Client: My target is the bacterial small ribosomal subunit protein bS16, and I have an 88-residue minibinder for it.

Target: MLTIRLSRHGRSKRPFYRIVLTEHTKPAKCGYREVLGSYDPLHHKLEANVGAVKERVSKGSQMSERVAKLLYKETNDKLFQKFFEMKDKKRLPKNADK

Starting design: HRRPTYTIIYDGKTYRMSSLEEFMRVHREVMREYRRELRRRGLPPSAESRRIGETAGRRAARVMREIDGPYAIVLTDENGIKMRFEIN

This is the structural model for those sequences.
């Protein structure tokens, strides 16, 4: 199972992230198959291959909630919204067992 | 205070602007060129591809009203076409 995740790099005071495609069973830092982008929160810089992300999802890849939130903020694409919004809403169903 | 500069990079061309109004005008021109390029390649212009470029530009414009920089966003669409927006 392939998953799109944030891989933390950089020093403890200067976090830097890569958006990576990796196998579910492998560590994000050392087993990833493809780099799909990067995120530097200190310099407010996002690079994202949104097209490749969407292609991988269409072929069955999963996506972490953190990646989905990050990309949704910058693209406003509902594809990303479903990877985090559905999870939160399942805790408190709108129509509880009445 | 140094005034921030605004930059769009598309198709190897760099557009530099000194105001948000100028940035929004140039962004619209870049999106028109992007759509022309898709047609030239025989690629269907999708609402999602347009949304990536337009949303990134509007997001950058919102940030520009709040900060003088630094800020950057670089997005690549489904066709491998990259757009970069910066505040410096």
């Amino acid at each position: 199972m392939l998953t799109i995740r944030l891989s933390r790099h950089g020093r403890s005071k200067r976090p830097f992230y890569r958006i990576v495609l990796t196998e579910h069973t492998k560590p994000a830092k050392c087993g990833y198959r493809e780099v799909l982008g990067s995120y530097d929160p200190l310099h407010h810089k996002l690079e994202a291959n949104v097209g490749a992300v969407k292609e991988r999802v269409s072929k069955g890849s999963q996506m972490s909630e953190r990646v989905a939130k990050l990309l949704y903020k910058e693209t406003n694409d509902k594809l990303f919204q479903k990877f985090f919004e559905m999870k939160d809403k399942k805790r408190l169903p709108k129509n509880a067992d009445k | 205070h140094r005034r921030p500069t605004y930059t769009i990079i598309y198709d190897g061309k760099t557009y530099r602007m000194s105001s948000l109004e100028e940035f929004m005008r140039v962004h619209r021109e870049v999106m028109r060129e992007y759509r022309r390029e898709l047609r030239r390649r025989g690629l269907p212009p999708s609402a999602e591809s347009r949304r990536i470029g337009e949303t990134a530009g509007r997001r950058a414009a919102r940030v520009m009203r709040e900060i003088d920089g630094p800020y950057a966003i670089v997005l690549t669409d489904e066709n491998g076409i990259k757009m970069r927006f910066e505040i410096n």

How does the binder sit?

Consultant: Its third strand pairs with a target strand. Binder residues A72, V74 and T76 make backbone hydrogen bonds along the target's H44 to G51 stretch, while binder I73 rests against target L46 and E74. The binder's second helix lies alongside, with I52 on target V50, T55 on target T75, and salt bridges from E48 to target K54 and from R59 to target E74.

Every structure and binding effect here is predicted by computation, not measured. Residues belong to the binder unless marked as the target's.

Client: What does T55N do?

Consultant: It is predicted to bind more tightly and becomes the running best. On the second helix, threonine simply leans on target T75, whereas asparagine hydrogen bonds to that residue's backbone. The amide probably suits the exposed backbone at the end of a target helix. P70 also gains contact with target H43.

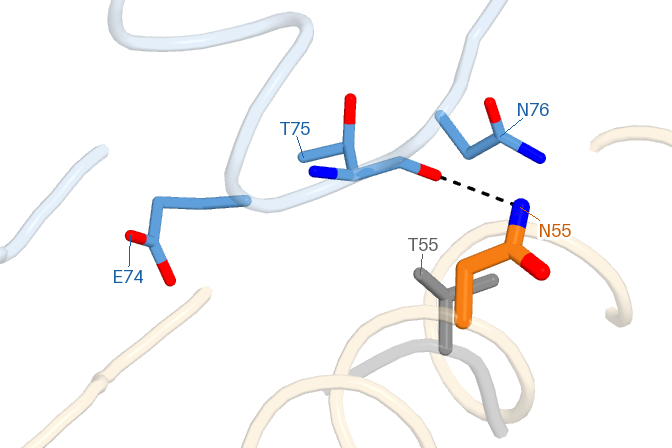
T55N beside target E74, T75 and N76, with the old side chain gray, the new one orange and target residues blue. The close-ups each come from a single predicted structure, whose polar contacts are dashed; the description keeps to bonds found in a majority of the models.

Client: How about L75W+T76Y?

Consultant: This design is predicted to bind far more weakly, and it has no reliable placement on the target. In the running best, L75 touches target T75, while T76 lies against target N49 and helps pair the strands. Two large rings may crowd that seam, though neither edit can be blamed alone.

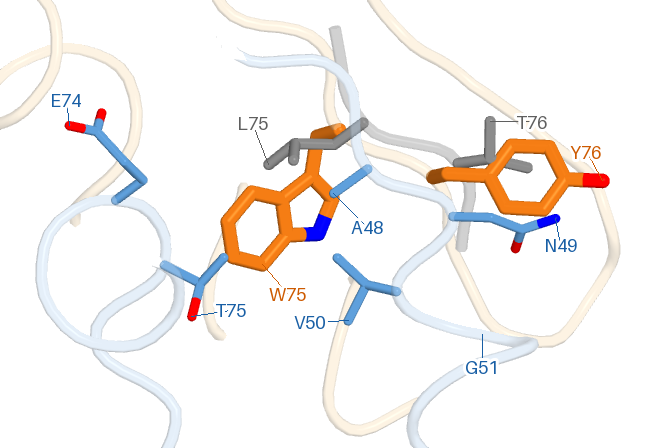
L75W+T76Y laid onto the earlier pose, near target A48, N49, V50 and T75.

Client: And A72M, on the same strand?

Consultant: It is predicted to be harmless but no improvement, so alanine stays. Methionine keeps the backbone bonds to target H44 and L46 and the contact with target K45, while P70 loses target H43. The longer side chain appears to add little where the backbone does the pairing.

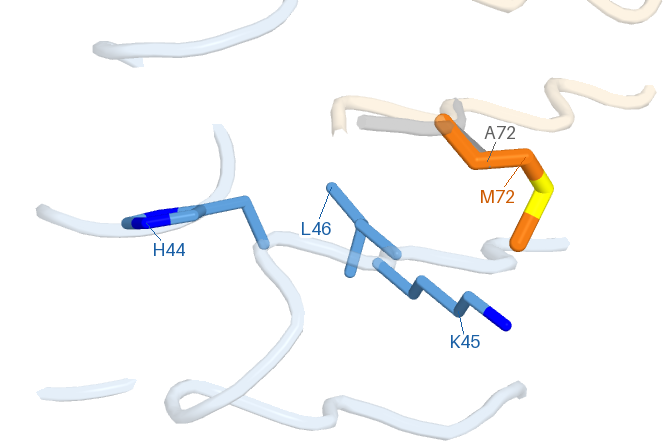
A72M beside target H44, K45 and L46.

Client: What happens with N55E?

Consultant: It underperforms the running best in silico. Glutamate only grazes target T75 and N76, the hydrogen bond disappears, and R59 stops packing against target E74. Unlike an amide, a carboxylate cannot donate to a backbone carbonyl, and its charge may be unwelcome near target E74 and D77.

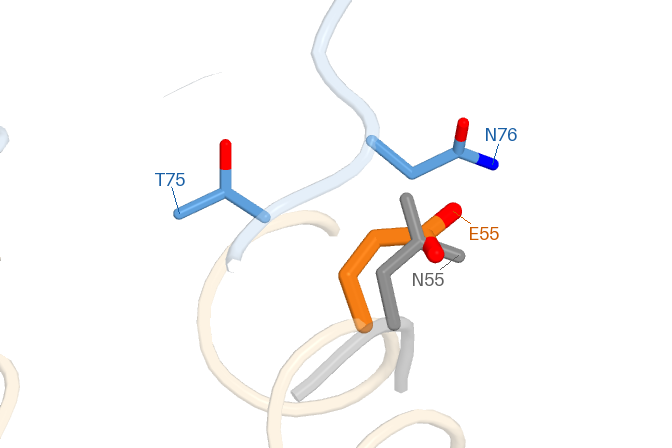
N55E beside target T75 and N76.

Client: What about E78A, in the loop after the third strand?

Consultant: That edit is computed to be unfavorable. In the running best, E78 touches target G51 and forms a salt bridge with target K54, while alanine hardly reaches target G51. Contacts appear elsewhere, including R51 with target D77 and I67 with target H44, but apparently they do not make up for the lost charge pair.

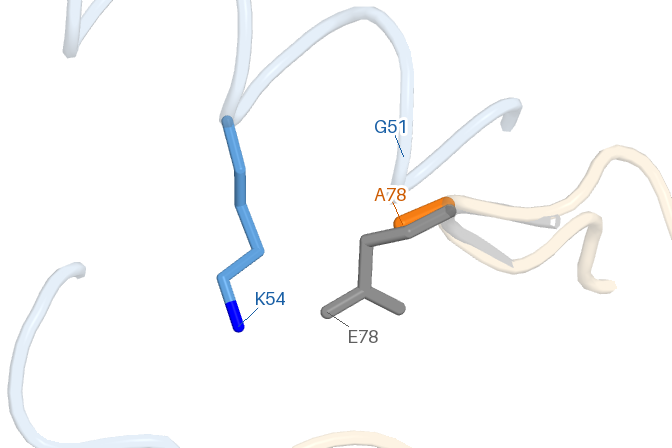
E78A beside target G51 and K54.

Client: And D77S+E78R?

Consultant: The pair is predicted to be very harmful, leaving no trustworthy bound arrangement. Binder D77 only brushes target N49 and G51, but E78 pairs with target K54. Arginine could turn that attraction into repulsion, although the serine may contribute too.

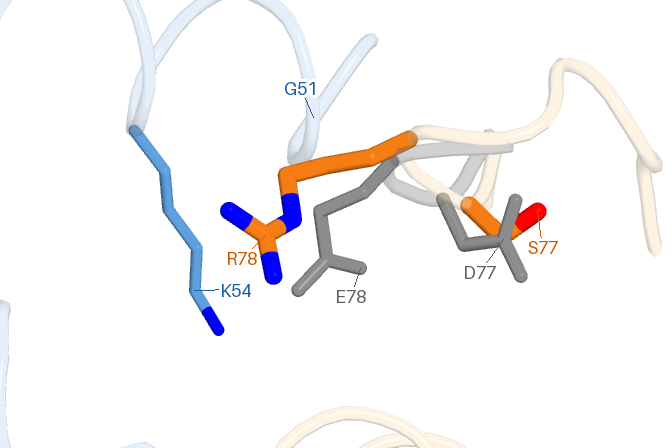
D77S+E78R laid onto the earlier pose, near target G51 and K54.

Client: How does N55R fare?

Consultant: Predicted binding is about the same, so asparagine stays. Arginine trades the hydrogen bond to target T75 for packing against target N76. That bond therefore seems replaceable when another contact takes over, which glutamate fails to supply.

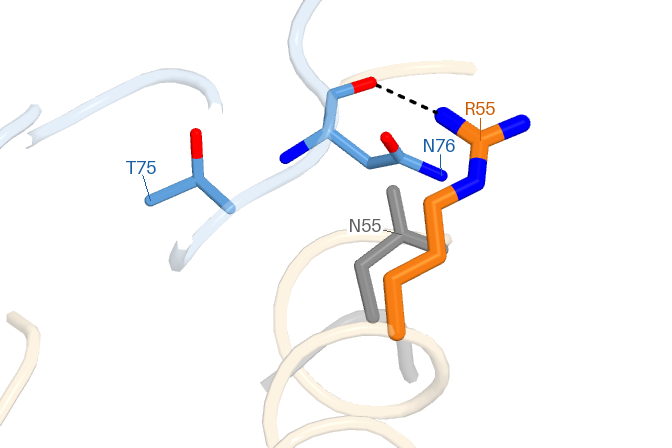
N55R beside target T75 and N76.

Client: What does L75Y do by itself?

Consultant: It is predicted to bind far more weakly. Leucine's contact with target T75 gives way to a complex that cannot be placed with confidence. An aromatic edit here is thus enough without any change at T76, and I infer that space between the binder strand and the target helix is limited.

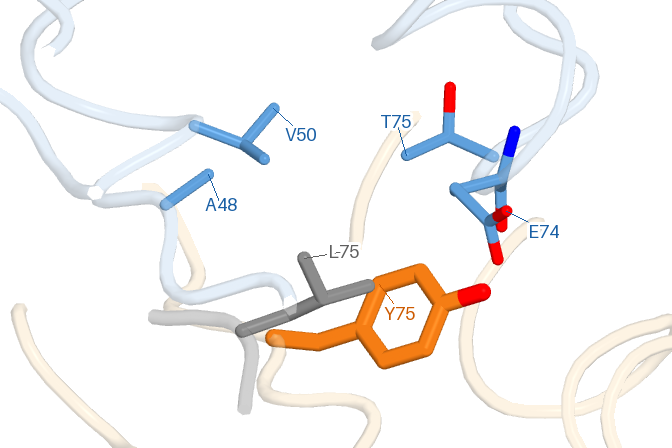
L75Y laid onto the earlier pose, near target A48, V50, E74 and T75.

Client: What about I52L+V74T?

Consultant: This design outperforms the running best in silico, and both edits are carried forward. On the helix, L52 keeps the contact with target V50 and also reaches target T75. On the strand, T74 retains valine's backbone bonds to target L46 and A48 and its contact with target E47. Leucine may fit better, or threonine's hydroxyl may suit a charged neighbor, but their effects cannot be separated.

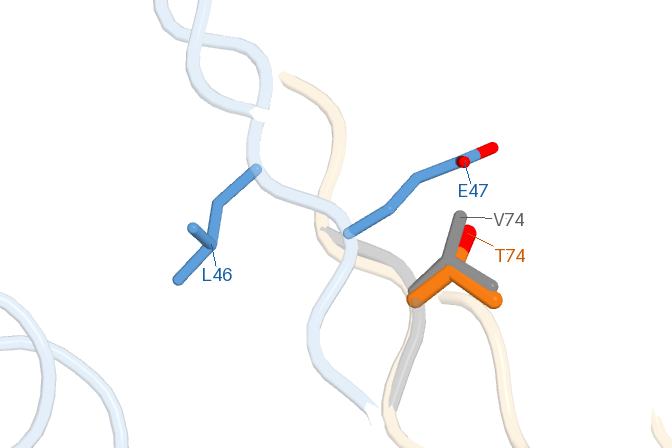
V74T beside target L46 and E47.

Client: And A47P?

Consultant: It is predicted to be helpful and joins the running best. Alanine has no steady target contact and proline only skims target K54, so direct contact explains little. Nearby, E48 now packs against target V50 and T75 in place of L52, and R51 comes close to target K54. Proline is often comfortable at the start of a helix and may adjust how this one sits.

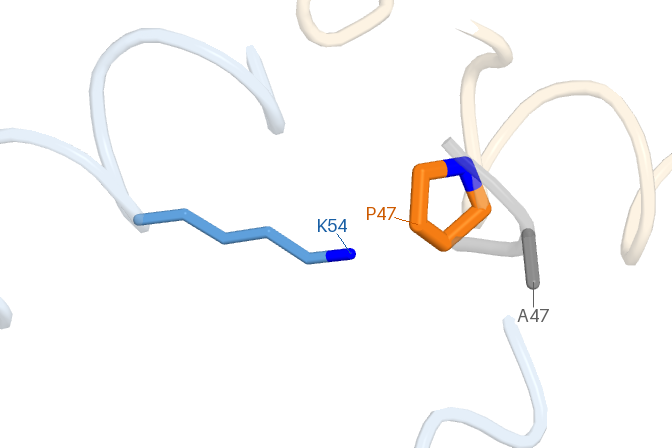
A47P beside target K54.

Client: How does L75R do?

Consultant: It is computed to be strongly unfavorable, and no dependable pose emerges. By now L75 only lightly touches target A48, V50 and T75, yet arginine fares as badly as the aromatic designs. All three replacements are larger than leucine, which suggests crowding, and burying a charge could add to the cost.

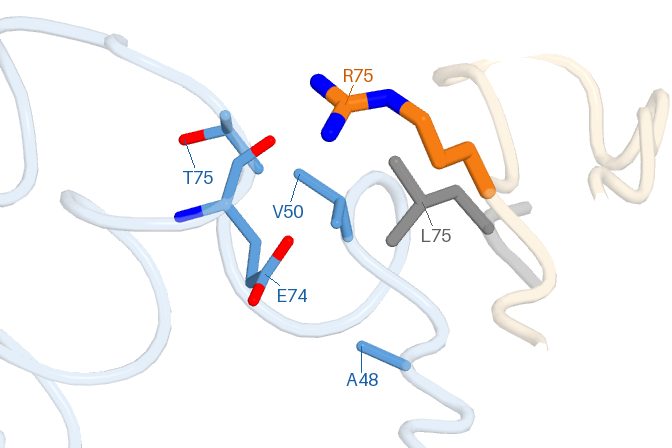
L75R laid onto the earlier pose, near target A48, V50, E74 and T75.

Client: What about G69E, in the loop before the third strand?

Consultant: It underperforms by a wide margin in silico. Glycine has no steady contact, while glutamate touches and hydrogen bonds to target H44. However, E48 loses target T75, and R59 loses its hydrogen bond to the backbone of target E74. The loop may need glycine's conformational freedom more than a new contact.

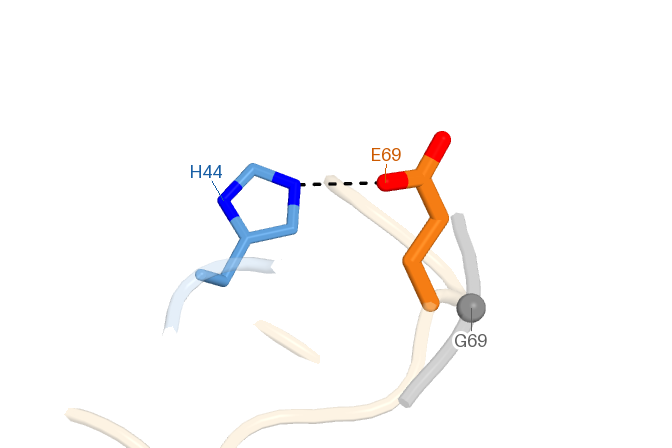
G69E beside target H44.

Client: And P70K+E78D?

Consultant: Together they are predicted to bind much more weakly. Lysine, like proline, scarcely meets target H43 and H44. Aspartate keeps glutamate's charge but loses the salt bridge to target K54, and E48 leaves target V50 and T75. The acid may be too short, or the loop may miss proline's rigidity.

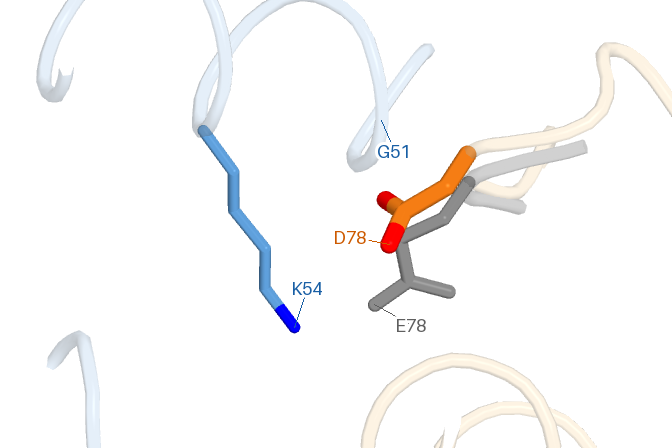
E78D beside target G51 and K54.

Client: What does A72D do?

Consultant: This edit is predicted to be very harmful. The backbone bonds to target H44 and L46 survive, and aspartate touches target K45, but E48 loses its salt bridge to target K54 and its packing on target V50 and T75. The local contacts don't explain the drop. Since methionine is tolerated, I suspect aspartate's charge or its poor fit to strands rather than size.

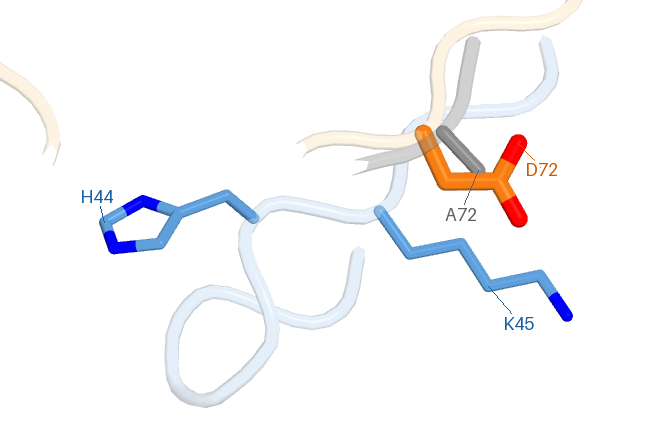
A72D beside target H44 and K45.

Client: How about R51D+I73L?

Consultant: The design is predicted to bind more weakly. R51, on the helix, forms a salt bridge with target D77, whereas aspartate makes no lasting contact and could be repelled. L73 touches target L46 and E74 just as isoleucine does. The charge reversal is a plausible cause, but leucine's different shape could matter too.

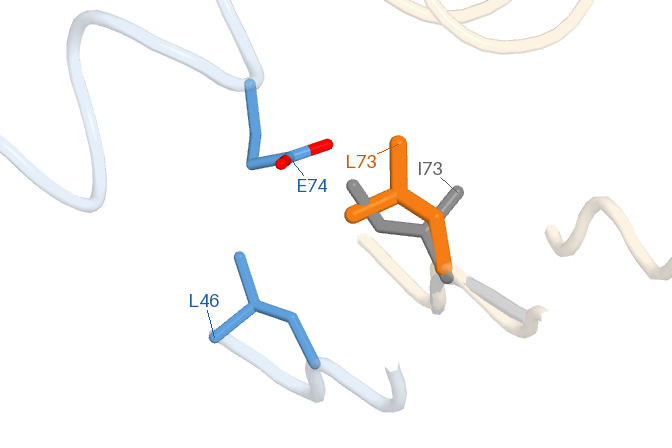
I73L beside target L46 and E74.

Client: And R62M, farther along the helix?

Consultant: It is computed to be highly unfavorable. Arginine lies against target K73 and forms a salt bridge with target E74, while methionine holds neither. E48 also loses its packing on target V50 and T75. The bridge apparently outweighs any repulsion from the target lysine.

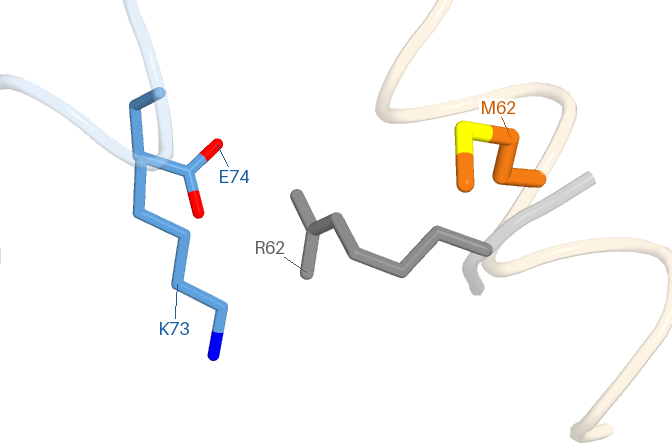
R62M beside target K73 and E74.

Client: What happens with R51A?

Consultant: In silico, it underperforms the running best. Alanine removes a like charge near target K54, but also the salt bridge to target D77. E48 loses its own bridge to target K54, and L52 replaces it against target V50 and T75. A long, positive side chain may help position this end of the helix.

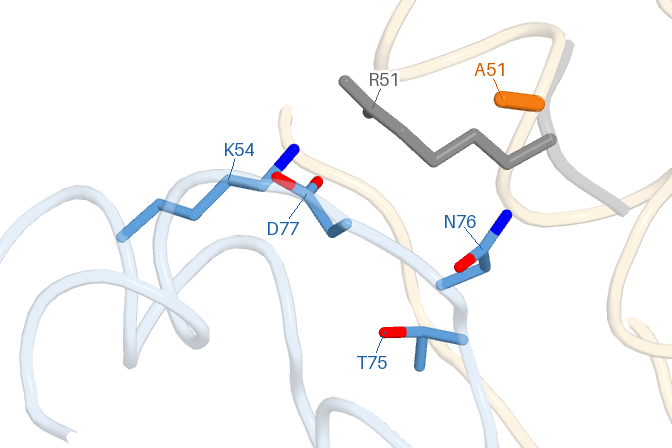
R51A beside target K54, T75, N76 and D77.

Client: And R51K+D77A?

Consultant: That pair is computed to be neutral, so the running best stands. Lysine has no steady target contact, and binder residue 77 just brushes target G51 either way. L52 again replaces E48 against target V50 and T75, and N55 gains target N76. The bridge from R51 thus seems dispensable here. Positive charge alone may suffice, unless D77A is offsetting a loss.

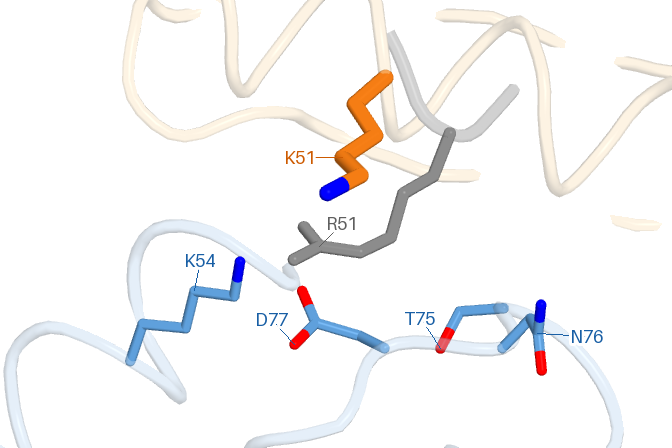
R51K beside target K54, T75, N76 and D77.

Client: Which design is best overall?

Consultant: The one carrying A47P+I52L+T55N+V74T. It is predicted to bind far more tightly than the start, with a confidently modelled interface.

Final design: HRRPTYTIIYDGKTYRMSSLEEFMRVHREVMREYRRELRRRGLPPSPESRRLGENAGRRAARVMREIDGPYAITLTDENGIKMRFEIN

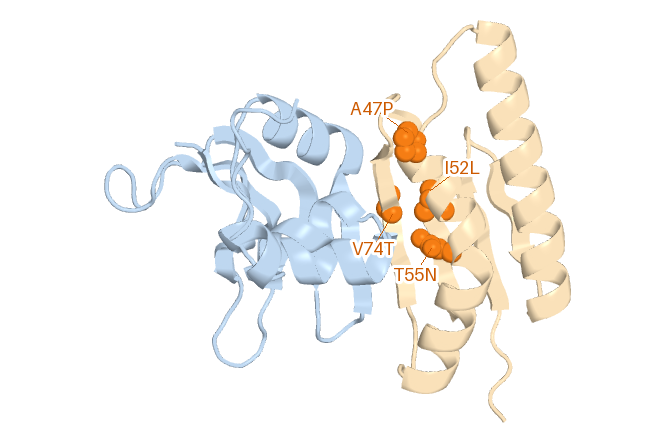
The whole final complex, with the target pale blue, the binder pale orange and side chains that differ from the start as orange spheres.

Client: So what does this target want from a binder?

Consultant: The predictions favor a strand paired through the backbone at positions 72, 74 and 76, with hydrophobic I73 against target L46 and E74. Alanine or methionine serves at 72, and threonine at 74 is favored together with leucine at 52.

On the helix, they favor proline at 47, asparagine or arginine at 55, arginine at 62 joining R59 at target E74, and probably a positive residue at 51. Glutamates at 48 and 78 pair with target K54.

They argue against enlarging L75, placing glutamate at 55 or 69 or aspartate at 72, and removing the charge at 62 or 78. Even positions with little direct contact, such as G69 and L75, appear to need a side chain that leaves the rest of the interface undisturbed.